Student: The target is a response regulatory domain-containing protein from an unclassified Oleiphilus: MNILFVDDDRLIINAIQRNLRDTSWSIDSALSGPEALIKIEQGHYDVIVTDMSMPAMKGDRLLKEVRALDPSITRVILSGYADQSLQLDDAELAHRWLDKPCDAAYLAEVLQEIESERRLL

The starting minibinder is: MKFDEKALRMIKKLKKQAKRLLERAKNDPDALDDVEYFRLQLKKYVREPEEEEKKKKKKKKEDKENELIREFYKELFLEMEEEYRKARKKKR

In silico complex, binder last:
Amino acid sequence: MNILFVDDDRLIINAIQRNLRDTSWSIDSALSGPEALIKIEQGHYDVIVTDMSMPAMKGDRLLKEVRALDPSITRVILSGYADQSLQLDDAELAHRWLDKPCDAAYLAEVLQEIESERRLL
Amino acid sequence: MKFDEKALRMIKKLKKQAKRLLERAKNDPDALDDVEYFRLQLKKYVREPEEEEKKKKKKKKEDKENELIREFYKELFLEMEEEYRKARKKKR
């Protein structure tokens, strides 16, 4: 399963990649929404996992673009308490809405569920 | 009222998650990588109020609730940072 992690904080990116290093997943990253969109155009991803709070292009705007480009990509968003109202405005923007902070073990469980769901298609 | 209930539920969930991670890290050095990931996410919120609401005329208690939640994030971040430092020191 090809996963793209999007977060403007390189330390967070490095930490999640370390936590998932022993999985069978191909884990790529982007430090911004525009970088993520470029990578999606140039490659293939099954899942995008994006932070909500990013400069310039927030995660919700990124996922709107991803949905338009390739609706087959499973969309996951990590958001904090202050961003909860967005779920009520567009619940289908993301397939999974995870609260931050989110431990890597739980995130891996969610990603395994997504992998299983995708095989049934 | 609904925000208060959701905030309390989130706070309880976060305290439980943090406690569980720190316990794992006592016995499993690899769990320190998960503590680091969790801690870095908290750090991002410590300096992340709604950008201008301190300067904006906010009415109601909504602004105050968000401030309380940010204080909780700050306290949790400081607690985990201290425990993380202790766990790394034991690894020397």

How does it sit?

Tutor: All structures and binding effects here are computed predictions, not experimental findings. The binder's second helix supplies most of the interface. Its Tyr37 and Leu40 cover a nonpolar patch around target Ile12, its Asp33 pairs with target Arg18 and Arg21, and its Lys44 reaches target Asp7, Asp8 and Asp51. The first and third helices both touch target Tyr81.

Student: What does L21Y+L40D do to affinity?

Tutor: It sharply reduces predicted affinity. Binder Leu21 lies against target Asp103, and Leu40 against target Leu11 and Ile12, but the variant has no reliable placement. A charge on that greasy patch is plausibly costly, though the tyrosine may contribute.

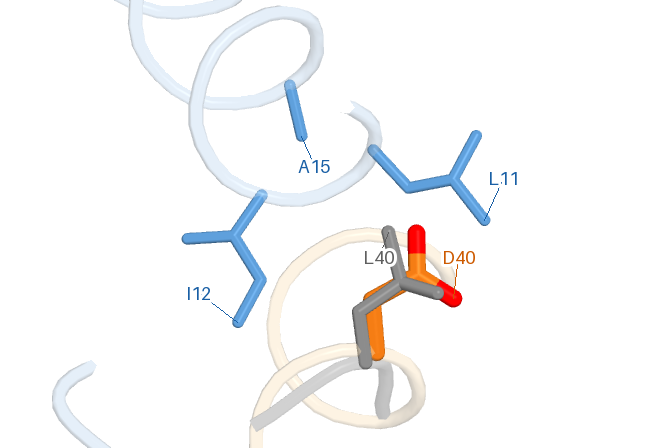
L40D is shown near target Leu11, Ile12 and Ala15, with the old side chain gray, the new one orange and target residues blue. The close-ups each come from a single predicted structure, whose polar contacts are dashed; the text goes by what most predictions agree on, which may be fewer bonds.

Student: Does F3L+Y45V bind less or more avidly than the starting design?

Tutor: More avidly, by prediction, so it becomes the running best. Binder Val45 keeps the tyrosine's packing against target Lys100 but loses its hydrogen bond to target Gly80. Binder position 3 makes no lasting contact either way, while Asp30 gains a salt bridge to target Arg21. Neither substitution clearly explains the gain.

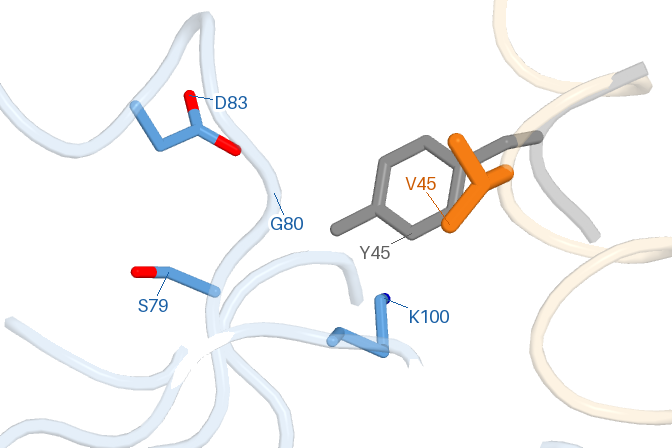
Y45V is shown beside target Gly80 and Lys100.

Student: Does D4Q+A7F+N66Q+Y73A leave affinity intact?

Tutor: No, predicted affinity drops. All four original binder residues touch target Tyr81, Asp4 and Tyr73 through hydrogen bonds, and none of the replacements holds a contact. That suggests surrounding this tyrosine is useful.

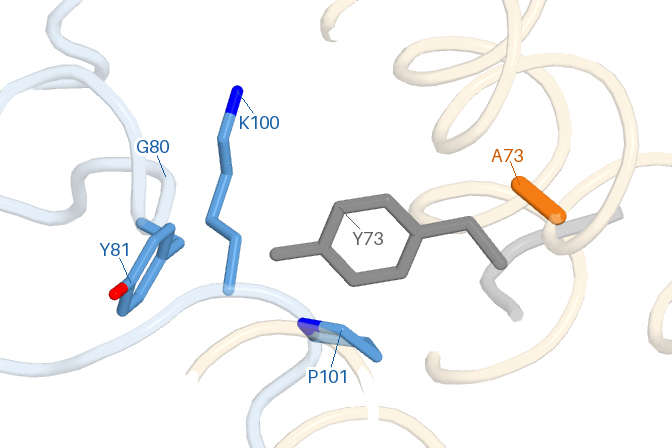
Y73A is shown near target Gly80 and Tyr81.

Student: State how D4S+Q41E+E52F+Y73W alters the interaction.

Tutor: The modelled interaction is greatly diminished, with no dependable arrangement. In the running best, binder Gln41 hydrogen-bonds to the backbone of target Cys102, and binder Asp4 and Tyr73 to target Tyr81. Glutamate at 41 may bury a charge, but the substitutions cannot be separated.

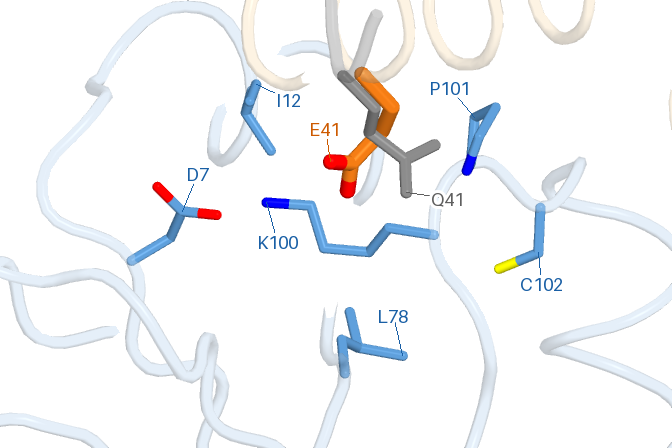
Q41E is shown among target Ile12, Lys100, Pro101 and Cys102.

Student: Is D33G+D34S+K44A+E65D likely to gain or lose affinity?

Tutor: It is expected to lose affinity, and its placement is uncertain. It removes the charges behind binder Asp33's and Lys44's salt bridges, and alters Asp34, which hydrogen-bonds to the target backbone at Ala104 and Ala105. Binder Glu65, a partner of target Tyr81, is shortened too. Any of these could matter.

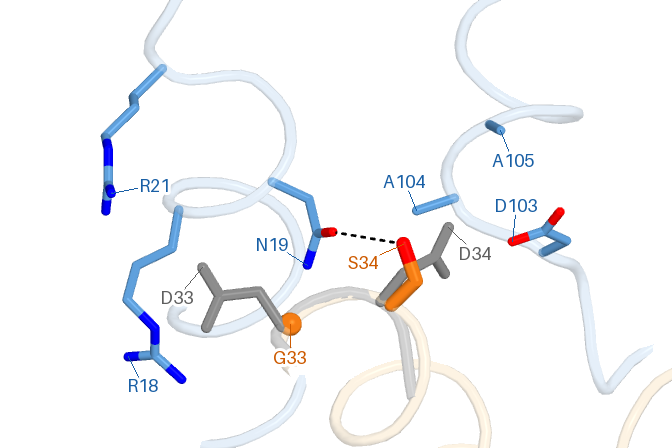
D34S and D33G are shown near target Arg18, Asn19, Arg21 and Ala104.

Student: What does Q41L+P49V+E50Q do to affinity?

Tutor: It raises predicted affinity, and all three carry forward. Binder Leu41 gives up glutamine's hydrogen bond and nestles against target Ile12, Pro101 and Cys102, a pocket that seems to suit a nonpolar side chain. Binder positions 49 and 50 stay off the target, although replacing proline could steady the helix.

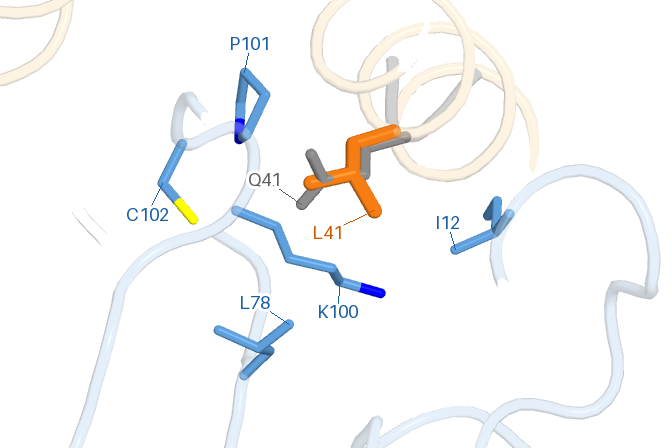
Q41L is shown among target Ile12, Pro101 and Cys102.

Student: Does A7D+Q17T+Y37F+F77H bind less or more avidly than the running best?

Tutor: About equally avidly, as computed, so it is not kept. Binder Phe37 retains the tyrosine's packing and adds target Cys102 and Leu107, suggesting the hydroxyl is dispensable. Binder Thr17 touches target Asp103 in place of a hydrogen bond, Asp7 still meets target Tyr81, and His77 makes no lasting contact.

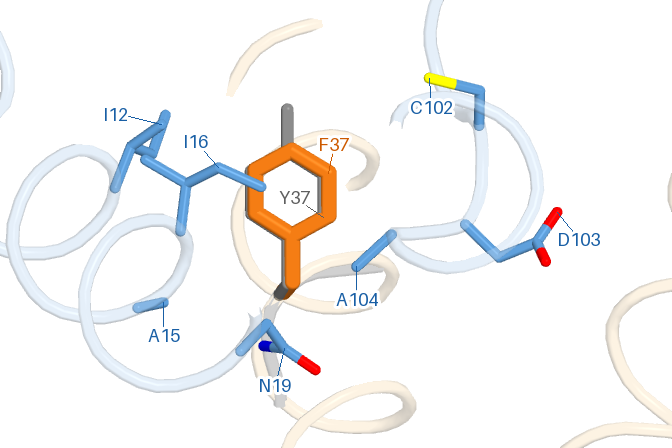
Y37F is shown beside target Ala15, Ile16 and Ala104.

Student: Does D34N+F38Y+K43G leave affinity intact?

Tutor: No, computed affinity falls. Binder Asn34 loses the hydrogen bond to target Ala105, while Tyr38 keeps phenylalanine's contacts. Binder position 43 is off the interface, but glycine there may loosen the main helix. The cause remains open.

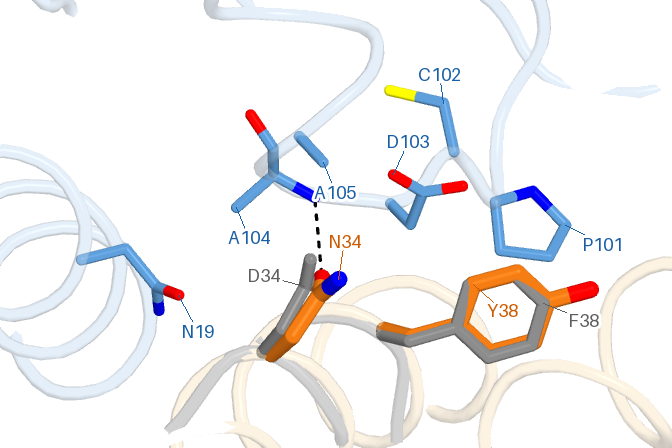
D34N and F38Y are shown along target Pro101 through Ala105.

Student: How does E65Q+N66M alter the interaction?

Tutor: The predicted interaction is enhanced, making this the running best. Binder Gln65 preserves the hydrogen bond to target Tyr81, and Met66 rests against that residue where asparagine only grazes it. Methionine suits aromatic surfaces, though removing the neighboring charge may also help.

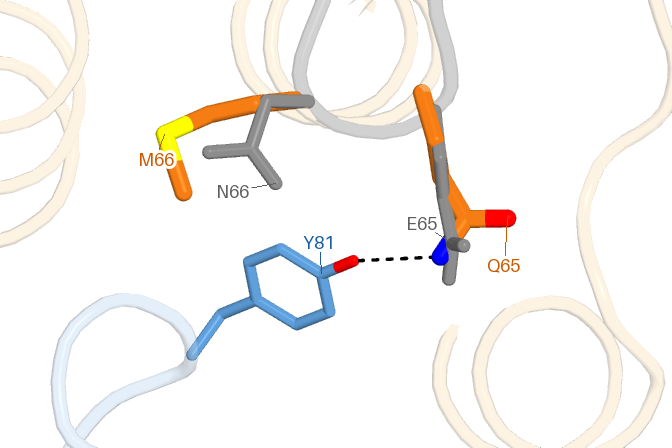
E65Q and N66M are shown beside target Tyr81.

Student: Assess whether Y37R+M66D is likely to gain or lose affinity.

Tutor: It is predicted to lose a great deal, and no convincing complex emerges. Both substitutions put charges where the binder packs: Tyr37 against target Ala15 and Ile16, and Met66 against target Tyr81. Those surfaces probably offer little compensation for stripping water from a charge.

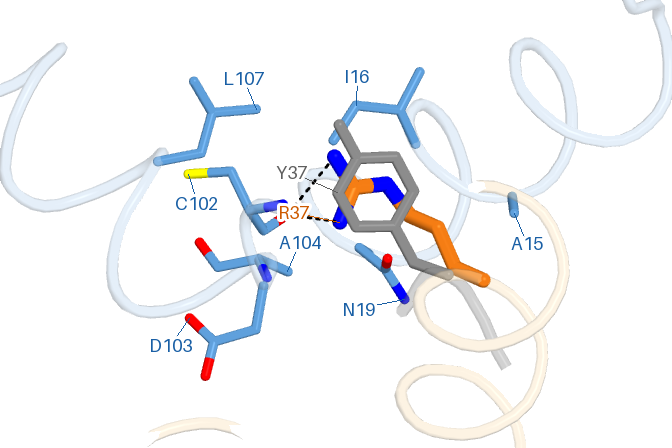
Y37R is shown near target Ala15, Ile16 and Leu107.

Student: What does L41W+E48Q do to affinity?

Tutor: It reduces modelled affinity. Binder Trp41 reaches target Asp51 and Leu78 but leaves target Cys102. Binder Gln48 makes hydrogen bonds in place of glutamate's salt bridge to target Lys100. Crowding or the lost charge pair could outweigh the new contacts.

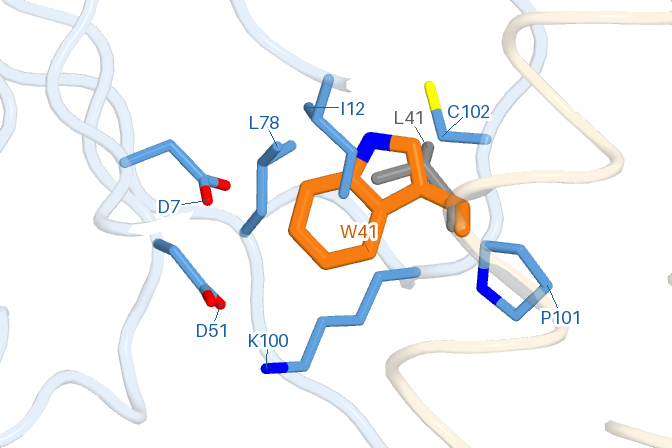
L41W is shown among target Ile12, Asp51, Leu78 and Pro101.

Student: Does Q17K+Y37Q bind less or more avidly than the running best?

Tutor: Far less avidly, by prediction, with no settled binding mode. Binder Gln17 only brushes target Pro101 and Asp103, whereas Tyr37 is well packed. Losing the ring is the likelier cause, although it is not isolated.

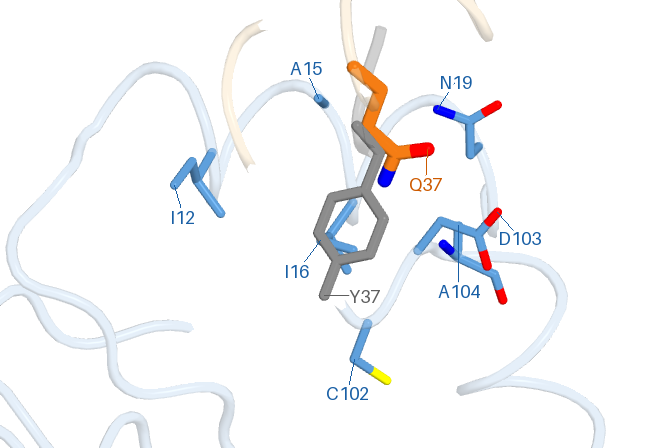
Y37Q is shown beside target Ala15, Ile16 and Asp103.

Student: Does Q17T+D34N+I69V+K91Y leave affinity intact?

Tutor: No, predicted affinity actually increases, and all four are kept. Binder Asn34 replaces a like-charge encounter with target Asp103 by a hydrogen bond, though it loses the bond to target Ala105. Binder Thr17 packs against the same aspartate, Val69 still touches target Tyr81, and Tyr91 stays clear. Relieved repulsion is plausible, but D34N also appears in a losing variant, without that new bond, so context seems to matter.

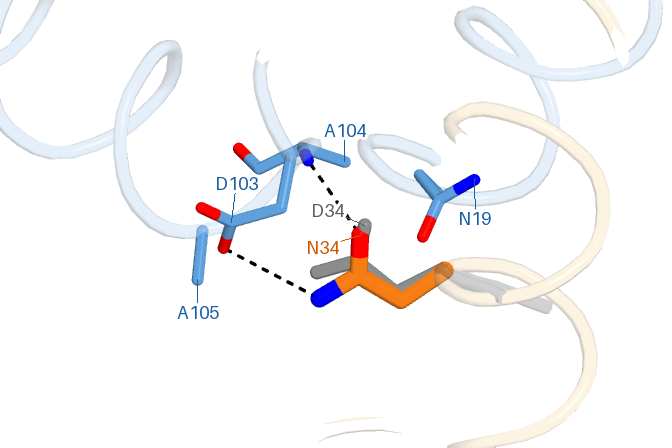
D34N is shown near target Asn19, Asp103 and Ala104.

Student: State how D30W+L42W+E48A alters the interaction.

Tutor: The computed interaction is greatly diminished. Binder Asp30 and Glu48 lose their salt bridges to target Arg21 and Lys100, respectively. The new tryptophans touch target Arg21 and Pro101, the latter already covered by binder Leu42. Added bulk apparently cannot replace the charge pairs, and may itself fit poorly.

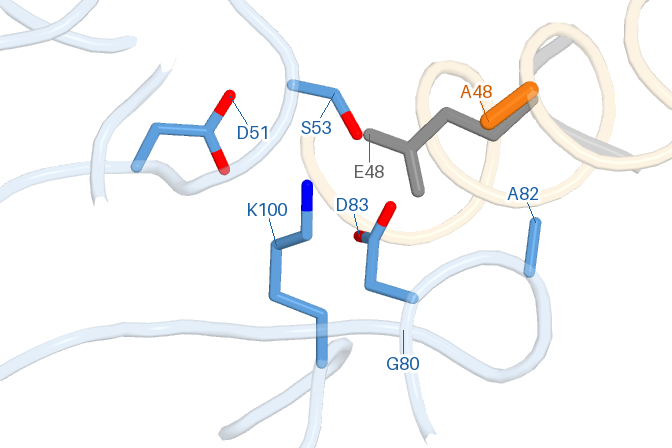
E48A is shown near target Ser53, Ala82 and Lys100.

Student: Is Y37D+L42G+E52D+Y73L likely to gain or lose affinity?

Tutor: It is expected to lose heavily, and it cannot be placed with confidence. Binder Tyr37 gives way to an acid on a nonpolar patch, and Leu42 loses the side chain covering target Pro101. Binder Glu52 and Tyr73, which touch target Ala82 and Tyr81, also change, so the damage may be shared.

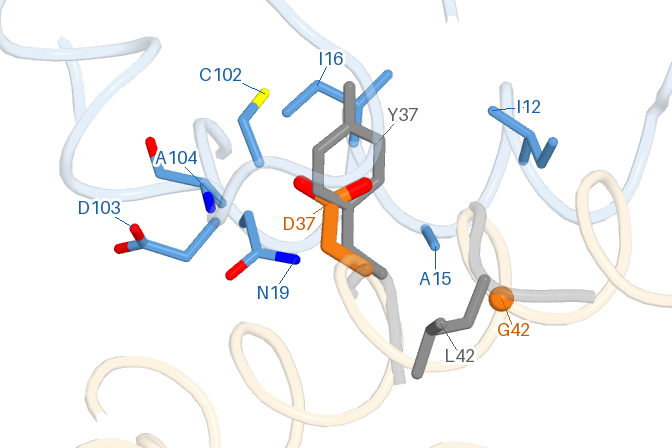
Y37D and L42G are shown near target Ala15, Ile16 and Asp103, with the variant laid onto the earlier design's pose.

Student: What does L21H+L40M do to affinity?

Tutor: It reduces predicted affinity sharply. Binder His21 still meets target Asp103, and Met40 still meets target Leu11 and Ile12. Binder Asn34 loses its hydrogen bond to target Asp103 and its packing against target Ala104, but the contacts hardly explain so large a fall.

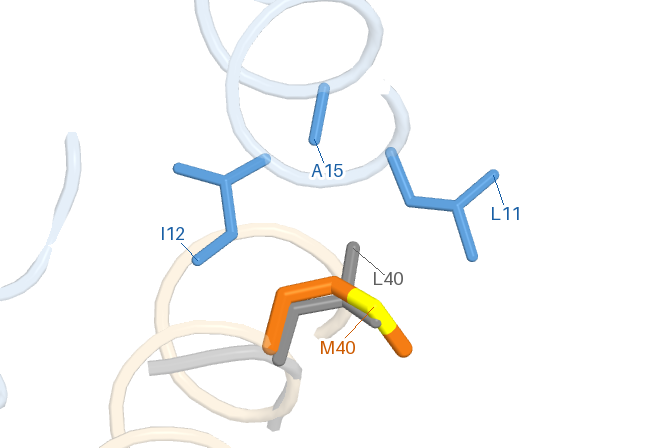
L40M is shown beside target Leu11, Ile12 and Ala15.

Student: Does Y37F+R92Q bind less or more avidly than the running best?

Tutor: About equally avidly in the prediction, so the running best stands. Binder Phe37 covers the same target residues as tyrosine, and position 92 makes no stable contact either way. Again the ring appears to matter more than its hydroxyl.

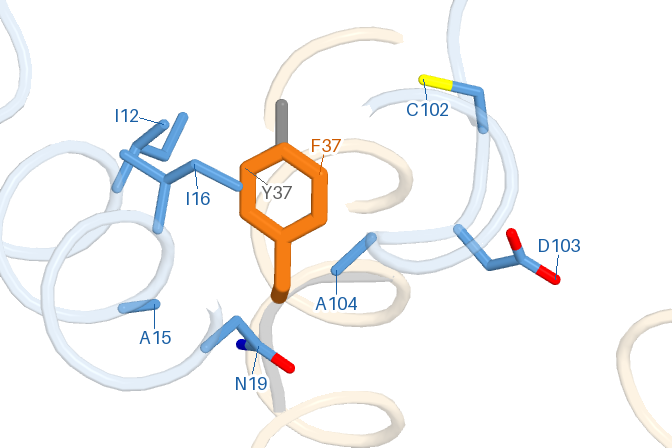
Y37F is shown among target Ala15, Ile16, Asp103 and Ala104.

Student: Which design is best overall?

Tutor: The one carrying F3L+Q17T+D34N+Q41L+Y45V+P49V+E50Q+E65Q+N66M+I69V+K91Y. It is predicted to bind far better than the start, with a confidently modelled interface: MKLDEKALRMIKKLKKTAKRLLERAKNDPDALDNVEYFRLLLKKVVREVQEEEKKKKKKKKEDKQMELVREFYKELFLEMEEEYRKARKKYR

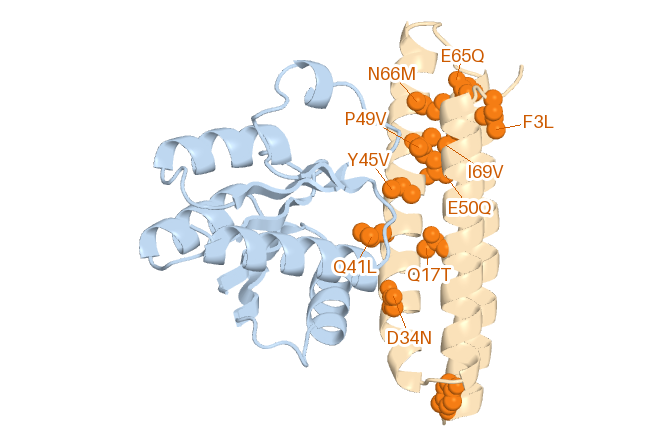
The final complex is shown with the target pale blue, the binder pale orange and side chains that differ from the start as orange spheres.

Student: What does this target want from a binder?

Tutor: The predictions favor a helix with a nonpolar center: an aromatic ring at binder position 37 against target Ala15 and Ile16, and leucines at 40, 41 and 42 across target Leu11, Ile12 and Pro101. Tyrosine and phenylalanine look comparable at 37.

Around that center, they favor complementary charges: binder Asp30 and Asp33 facing the target's arginines, Lys44 facing its aspartate cluster, and Glu48 facing target Lys100. The best design also puts neutral Thr17 and Asn34 beside target Asp103, and Met66, Val69 and Tyr73 around target Tyr81.

They disfavor variants with charged or nonaromatic polar residues at binder position 37, acids at 40, 41 or 66, tryptophan at 41 or 42, or glycine in the main helix. Even the mild-looking L21H+L40M fares badly. Because the substitutions come in groups, each single-position preference remains an inference.